Designing an antibody Fv against a Parvimonas DUF5301 domain-containing protein

This site on the DUF5301 domain-containing protein from Parvimonas mixes hydrophobic side chains with closely spaced acids and bases. A binder has to cover the nonpolar surface while leaving each nearby charge either a partner or access to water. Every structure and binding outcome described here comes from computational prediction rather than measurement.

Target sequence: MKNFKKYLVLLFCLTLLSACGRDKIVLPKPADLDYIKVVRVMNKIDEKEILKIENQEEIKNFVDEISGATKTKDESIQDEPVNVDMYFKVEFYHKVSKDNPSKLYIYKTKKYTEKEYIYFEQPYRGIFKKNLNDLKFIKGLQ

Starting Fv: VH: QVQLVQSGAEVKKPGSSVKVSCKASGYASRFYSTNWVRQAPGQGLEWMGEILAHSGRIYYNEKFKAKATITADKSTSTAYMELSSLRSEDTAVYYCAREIFGLDEPIYYWGQGTTVTVSS VL: DIQMTQSPSSLSASVGDRVTITCRASQDVRNSVNWYQQKPGKAPKLLIYYADKLQSGVPSRFSGSGSGTDFTFTISSLQPEDIATYFCQQESRNLDTFGGGTKVEIK

Modelled complex:
């Protein structure tokens, strides 16, 4: 029985470590980015560029703030968020491959009853969440 | 809370110009736009244009593109709208409205309005 | 350019009456429609956004519905403090357009 409890704790810790490590959002390295463009999209027909972040320190702060978002149970199986009236489309423009930005979508949704979370969707990779109180820059967009 | 304070009422002669100011206090958000909306006496509201605080990008209603010049001074948190070649039909109340960009419900703050009267 | 046709231009109703105001967009604006209340001498106040969503702090007697081109604003039970002019606004395609307004009076 001593080893059983030890195995349960160890297995639980391994699954938590694996989940945390595998379930966290993977973002571009800030040093590889030329700039970040943030576009507010409303009803898929109203696009308004609200930010263009070119300063390397600000790029780092933006990426670091999203880092640590954890994967939800939902999968991303579409090019854009569905059933969300308004979202931010984030385009990461790389210094080497400027014509092909990677994309991230940031939104709130009534689908999840947890009001304190912000959702991050990478198309065909996953939907991730982070507590609003852990977001300083993005909280300023509220 | 944000308060938007606009410059005082103006009485102008036809052919002159006027510059209306809109100063914000109490809020430090960098992620907003300032909109200009006019209301002629007894008439409805007309959106004239907006300036985005971070990028400085300006969108104009085509109707007012030749009449209005929208600018801002980030250091004083003040937006401006200059109306040129004033005519009697430019007599109106001019509002500024600040839209805060966010993921929740829209937040709008409105100035008190500036009455511009154009008369001979 | 997108035009917003608002009806009626004015109405009179008794306290407790249901009031309905309509807006028609000249082209599809999906749910990008807001409704504002403006009291005499005051700046407009946002009541309804995204066609049917109630702004925080706005009484539940106010509601909106519609999508595409046809939109409806309703006051379920008119109160004395609801004397105002009401405006619809569309904000699609980076272009804002207001309806002509509806002046609401109490008999």
């Amino acid at each position: 029985m001593k080893n059983f409890k030890k195995y349960l704790v160890l297995l639980f810790c391994l699954t938590l470590l694996s989940a945390c490590g595998r379930d966290k959002i993977v973002l571009p390295k800030p040093a590889d980015l030329d700039y970040i463009k943030v576009v507010r999209v409303m009803n898929k027909i109203d696009e308004k560029e609200i930010l263009k972040i070119e300063n390397q320190e600000e790029i780092k702060n933006f990426v670091d703030e999203i880092s640590g978002a954890t994967k939800t149970k939902d999968e991303s199986i579409q090019d854009e968020p569905v059933n969300v009236d308004m979202y931010f489309k984030v385009e990461f423009y790389h210094k080497v491959s400027k014509d092909n930005p990677s994309k991230l979508y940031i939104y709130k949704t009534k689908k999840y009853t947890e009001k304190e979370y912000i959702y991050f969707e990478q198309p065909y990779r996953g939907i991730f969440k982070k507590n609003l109180n852990d977001l300083k820059f993005i909280k300023g967009l509220q | 809370q944000v308060q938007l304070v606009q410059s005082g009422a103006e009485v102008k002669k036809p052919g002159s110009s006027v510059k209306v100011s809109c100063k914000a206090s109490g809020y430090a958000s960098r992620f907003y736009s300032t909109n200009w909306v006019r209301q002629a006496p007894g008439q409805g509201l007309e959106w004239m244009g907006e300036i985005l605080a971070h990028s400085g990008r300006i969108y104009y209603n085509e109707k007012f593109k030749a009449k209005a010049t929208i600018t801002a001074d980030k250091s004083t948190s003040t937006a401006y709208m200059e109306l040129s070649s004033l005519r009697s039909e430019d007599t109106a109340v001019y509002y500024c409205a600040r839209e805060i960009f966010g993921l929740d419900e829209p937040i709008y703050y409105w100035g008190q309005g500036t009455t511009v009267t154009v008369s001979s | 350019d997108i035009q917003m046709t608002q009806s009626p231009s004015s109405l009179s109703a008794s306290v407790g009456d249901r009031v309905t105001i309509t807006c028609r967009a000249s082209q599809d604006v999906r749910n990008s429609v807001n409704w504002y209340q403006q009291k005499p001498g005051k700046a407009p106040k946002l009541l309804i956004y995204y066609a049917d969503k109630l702004q925080s702090g706005v009484p539940s007697r106010f509601s909106g519905s519609g999508s595409g081109t046809d939109f409806t604003f309703t006051i379920s039970s008119l109160q004395p403090e609801d004397i105002a002019t009401y405006f619809c606004q569309q904000e699609s395609r980076n272009l804002d357009t207001f309806g002509g307004g509806t002046k609401v009076e109490i008999k």

Binder residues carry H: for the heavy chain or L: for the light chain, and target residues have no prefix. Numbering runs sequentially along each chain, without an antibody numbering scheme. Each mutant is made from, and compared with, the working design, meaning the best so far.

1. H:S55A replaces a CDR-H2 serine that has no consistent contact with the target. The predicted effect is positive, and the mutant becomes the working design. The alanine rests against E49, I50 and L51, H:L52 gains contact with I50, and H:H54 forms a main-chain hydrogen bond with K52. Removing the hydroxyl probably lets the loop settle against this strand, although H:R57 now approaches the like-charged K37 and L:S32 loses its hydrogen bond to N43.

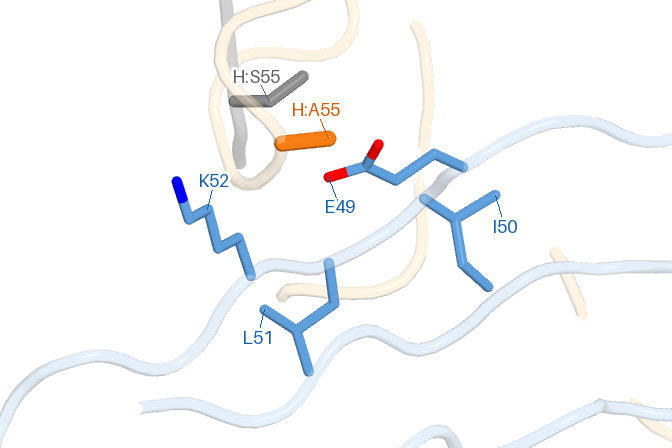
H:S55A with the old side chain in gray, the new one in orange, and target residues E49, I50, L51 and K52 in blue. Throughout, dashed lines are the polar contacts of just the one model drawn; the description keeps to bonds found in a majority of the models.

2. H:L103M changes a CDR-H3 leucine nestled among F88, I106, Y107, K108 and I118. The predicted effect is neutral, so leucine stays. Methionine reaches the same residues and also meets L141, with a main-chain hydrogen bond. This patch seems to accept either hydrophobic side chain.

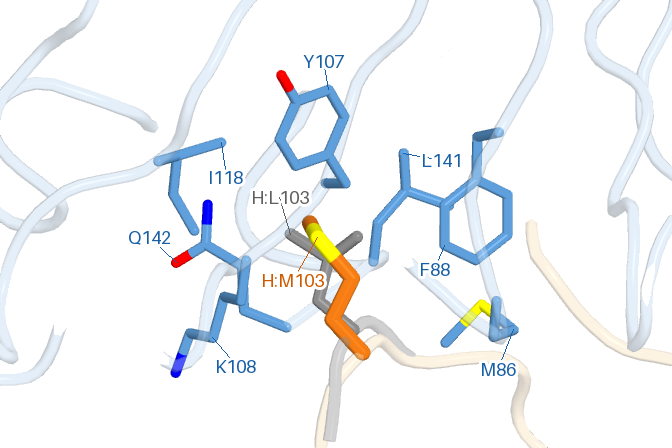
H:L103M among target residues including F88, Y107, K108, I118 and L141.

3. H:D104Y, L:R30Y, L:S32D and L:N94V come together. H:D104 forms a salt bridge with K108, L:R30 lies against N43 and I45, and L:S32 and L:N94 hydrogen-bond to D46 and the E47 backbone, respectively. The mutant underperforms severely in silico and is dropped. No reliable binding pose emerges. Losing the salt bridge or placing an acid beside D46 could contribute, but the effects cannot be separated.

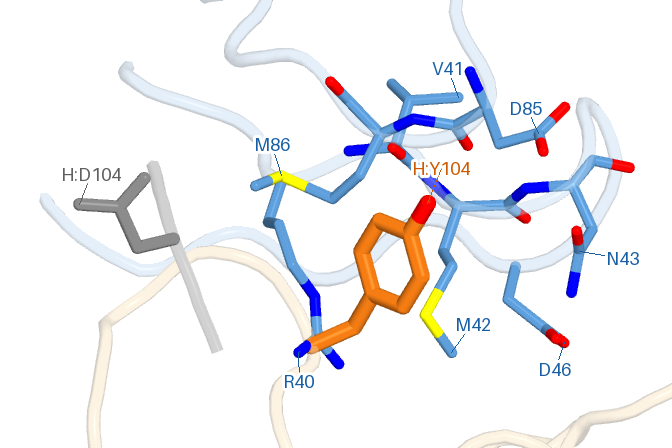
H:D104Y overlaid on the working design's pose, with target residues including R40, M42, D85 and M86.

4. H:E50I puts isoleucine in place of the CDR-H2 glutamate that pairs with K48. This is predicted to destabilize the complex greatly, and glutamate is kept. The Fv can no longer be placed with confidence. The salt bridge is probably an anchor, since a hydrocarbon side chain cannot compensate the lysine's charge.

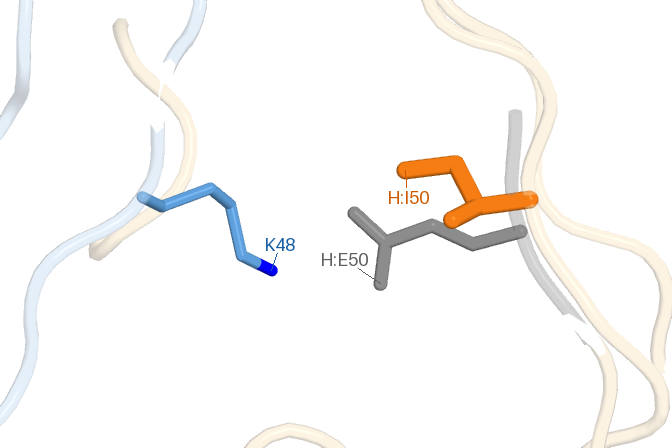
H:E50I overlaid on the working design's pose beside target K48.

5. H:E99R reverses the charge of a CDR-H3 residue salt-bridged to R40. The mutant outperforms the working design in silico and takes its place. The new arginine sits near R40, which would ordinarily be repulsive, while L:Y50 gains a hydrogen bond to R40. That bond may offset some of the cost, but the contacts do not fully explain the gain.

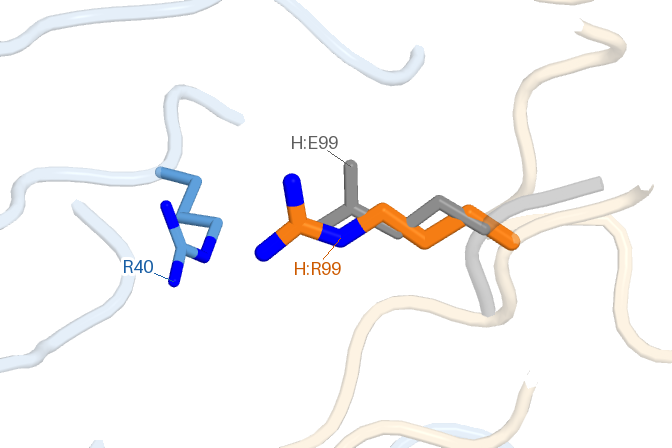
H:E99R beside target R40.

6. L:R30Y alters the CDR-L1 arginine lying against N43 and I45. Predicted performance is essentially unchanged, and arginine remains. Tyrosine covers the same residues, while L:S92 loses its hydrogen bond to D46. The position appears to supply contact surface without needing a charge.

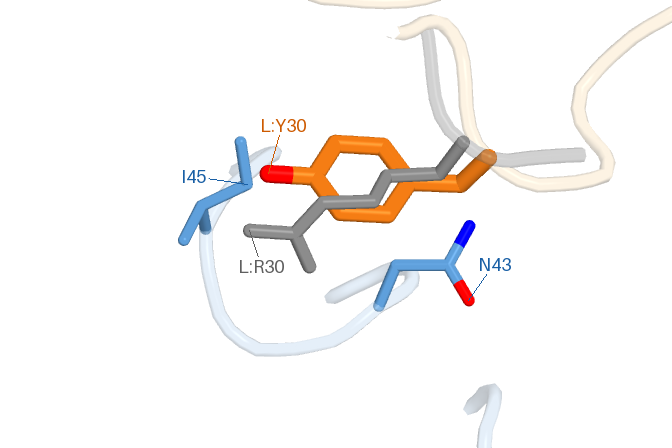
L:R30Y with target N43 and I45.

7. H:S29N, H:I100P, H:I107Y and L:S32H change residues with only glancing contacts: the first two with G140, H:I107 with Q142, and L:S32 with M42, N43 and D46. The predicted effect is strongly negative, and none is retained. Histidine lies against M42 and hydrogen-bonds to N43, and H:N29 still grazes G140, but H:P100 and H:Y107 make no lasting contact. H:F31 loses I50, H:L103 loses I106, and the L:Y50 bond to R40 disappears. A reshaped CDR-H3 is one possible cause, though no replacement is isolated.

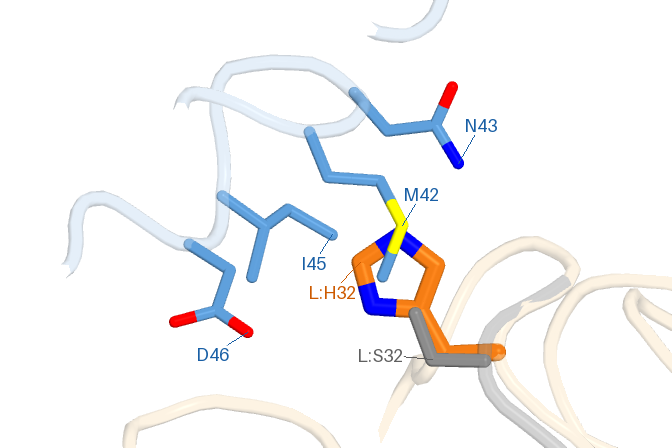
L:S32H with target M42, N43, I45 and D46.

8. H:R30Y, H:E50D, H:R99Q and L:S92H are combined. Beforehand, H:R30 pairs with E58 and leans on F137, H:E50 pairs with K48, H:R99 sits near R40, and L:S92 hydrogen-bonds to D46. The combination underperforms in silico and is set aside. H:Y30 keeps F137 but offers E58 a hydrogen bond instead of a salt bridge. H:D50 preserves the K48 pairing, H:Q99 brushes R40, L:H92 meets I45, and L:Y50 loses its bond to R40. Weaker polar pairing at several places may account for the decline.

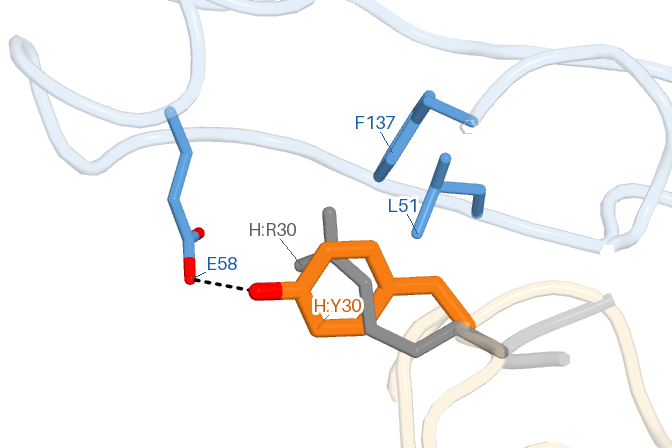
H:R30Y with target L51, E58 and F137.

9. L:S32E replaces the serine that lightly contacts M42, N43 and D46. A large destabilization of the complex is predicted, so serine stays. There is no dependable pose to inspect, but a longer, negative side chain could crowd this spot and repel D46. That would also fit mutant 3, which includes an aspartate here.

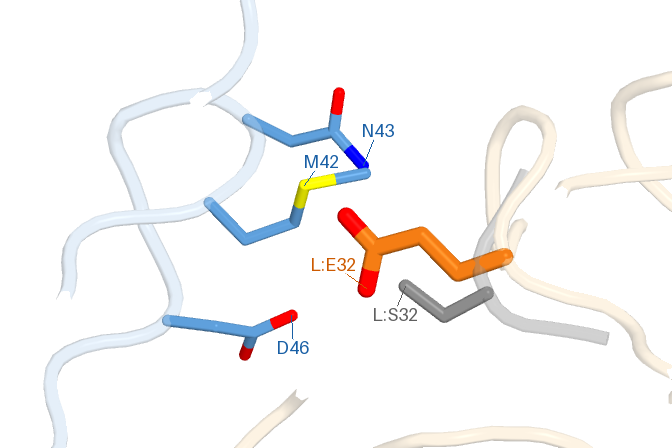
L:S32E overlaid on the working design's pose, with target M42, N43 and D46.

10. H:F31D, H:A55N, H:R57I and L:S92R are made together. H:F31 sits among V38, I50, L51, F137 and L141, H:A55 lies along E49 to L51, H:R57 forms a salt bridge with E49, and L:S92 bonds to D46. In silico the mutant underperforms by a wide margin and is discarded. Its placement is uncertain. Putting a carboxylate into the hydrophobic patch is a plausible cost, as is losing the E49 pairing, but neither is tested alone.

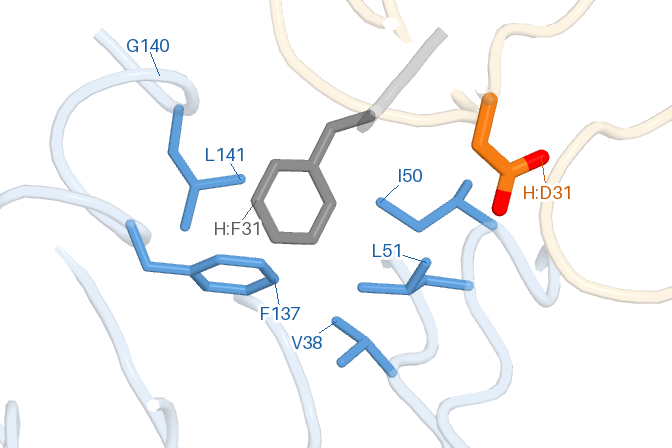
H:F31D overlaid on the working design's pose, with target V38, I50, L51, F137, G140 and L141.

11. L:S92F exchanges the CDR-L3 serine that hydrogen-bonds to D46 for phenylalanine. The predicted effect is sharply negative, leaving the working design unchanged. No trustworthy pose results. In this background, the ring may fail to find a fit that repays the lost hydrogen bond.

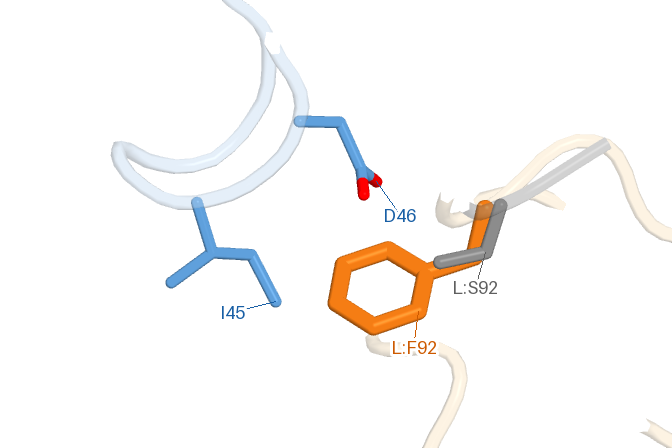
L:S92F overlaid on the working design's pose, with target I45 and D46.

12. H:L52I, H:H54N, L:R30Y and L:S32N span both chains. H:L52 contacts K48 and I50, H:H54 touches L51 and bonds to the K52 backbone, L:R30 covers N43 and I45, and L:S32 skims M42, N43 and D46. The mutant performs about equally in silico and is not carried forward. The first three positions keep their contacts, while L:N32 meets M42 and hydrogen-bonds to D46. Preserving so much of the interface probably explains the tie.

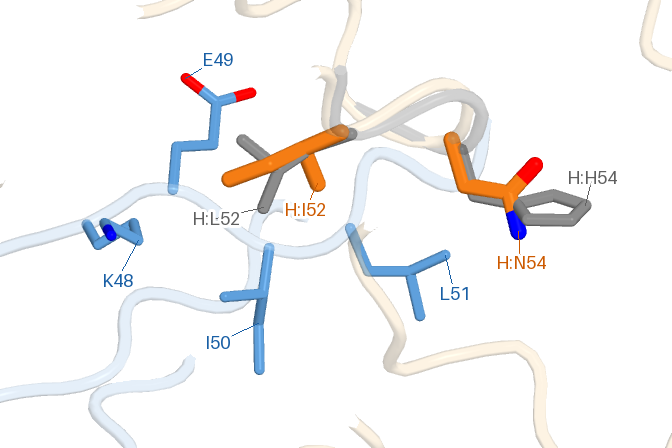
H:L52I and H:H54N with target K48, E49, I50 and L51.

13. H:L52V, H:H54N, H:G102R and L:S92F are introduced at once. H:L52 and H:H54 hold the strand from K48 to K52 as before, H:G102 grazes M86, F88, L141 and Q142, and L:S92 bonds to D46. The set is predicted to stabilize the complex, and all four enter the working design. H:V52 keeps only I50, H:N54 preserves the histidine's contacts, H:R102 and H:L103 lie against Q142, and L:F92 covers I45 and D46. L:R93 gains packing against D46, L:N94 trades packing against K48 for a hydrogen bond, and L:Y50 loses its bond to R40. The added contact at Q142 and D46 may help. Since L:S92F alone does so poorly, its effect appears to depend on the heavy-chain replacements, for reasons the contacts leave open.

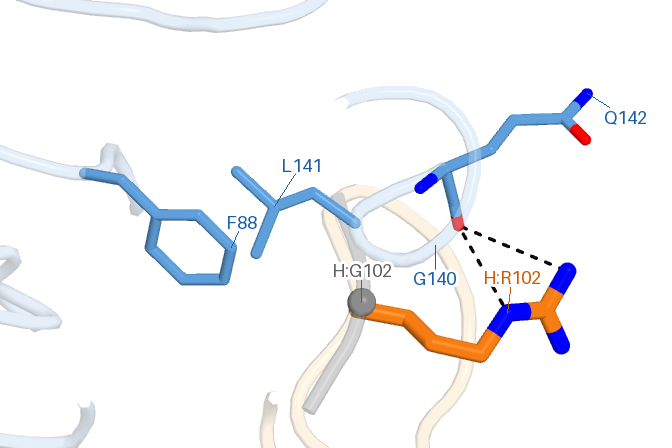
H:G102R with target F88, G140, L141 and Q142.

14. H:N54V, H:A55R, L:F92K and L:N94E alter CDR-H2 and CDR-L3. H:N54 engages L51 and the K52 backbone, H:A55 fits against E49 to L51, L:F92 covers I45 and D46, and L:N94 bonds to K48. Together they are predicted to destabilize the complex severely, and none is adopted. The pose is unresolved. Arginine may be too large for the alanine's space, although the other replacements could also be responsible.

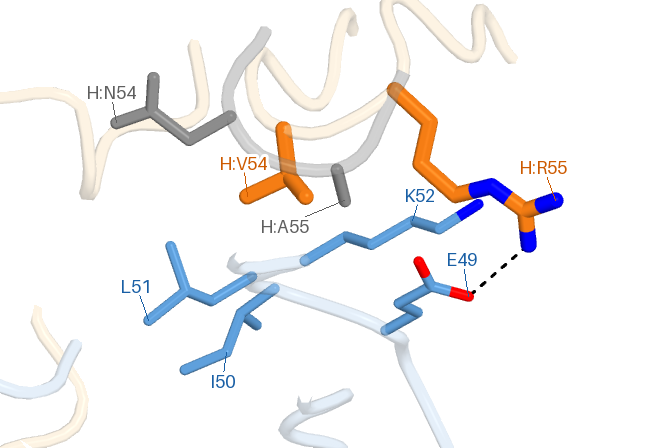
H:A55R and H:N54V overlaid on the working design's pose, with target E49, I50, L51 and K52.

The best design overall is mutant 13, carrying H:L52V, H:H54N, H:S55A, H:E99R, H:G102R and L:S92F. It far outperforms the starting Fv in silico, and its interface is predicted with confidence.

Final Fv: VH: QVQLVQSGAEVKKPGSSVKVSCKASGYASRFYSTNWVRQAPGQGLEWMGEIVANAGRIYYNEKFKAKATITADKSTSTAYMELSSLRSEDTAVYYCARRIFRLDEPIYYWGQGTTVTVSS VL: DIQMTQSPSSLSASVGDRVTITCRASQDVRNSVNWYQQKPGKAPKLLIYYADKLQSGVPSRFSGSGSGTDFTFTISSLQPEDIATYFCQQEFRNLDTFGGGTKVEIK

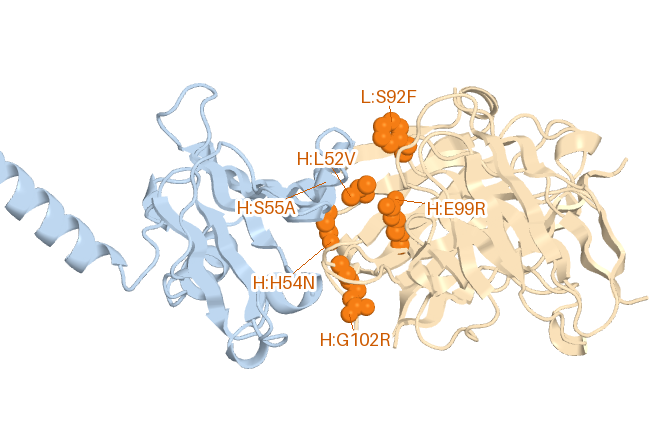
The final complex, with the target in pale blue, the binder in pale orange, and side chains that differ from the start as orange spheres.

The predictions favor hydrophobic anchors bordered by charge pairs. H:F31 covers I50, L51 and L141, H:F101 lies against R40, K48 and I50, and leucine or methionine at H:103 fills the patch around F88 and I118. The phenylalanines' roles are inferred mainly from their contacts. Among the salt bridges, H:E50 to K48 has the most direct support, while H:R30 to E58, H:R57 to E49 and H:D104 to K108 are changed only in groups. Charge matching has an exception at H:99, where arginine is favored over glutamate despite R40.

Along the strand from E49 to K52, the predictions favor a small nonpolar residue at H:55, an aliphatic one at H:52, and a main-chain hydrogen bond from H:54, which histidine and asparagine both supply. They argue against removing the acid at H:50 or adding one at L:32, and less directly against a charge at H:31 or bulk at H:55. Phenylalanine at L:92 is favored only in combination, here with H:L52V, H:H54N and H:G102R.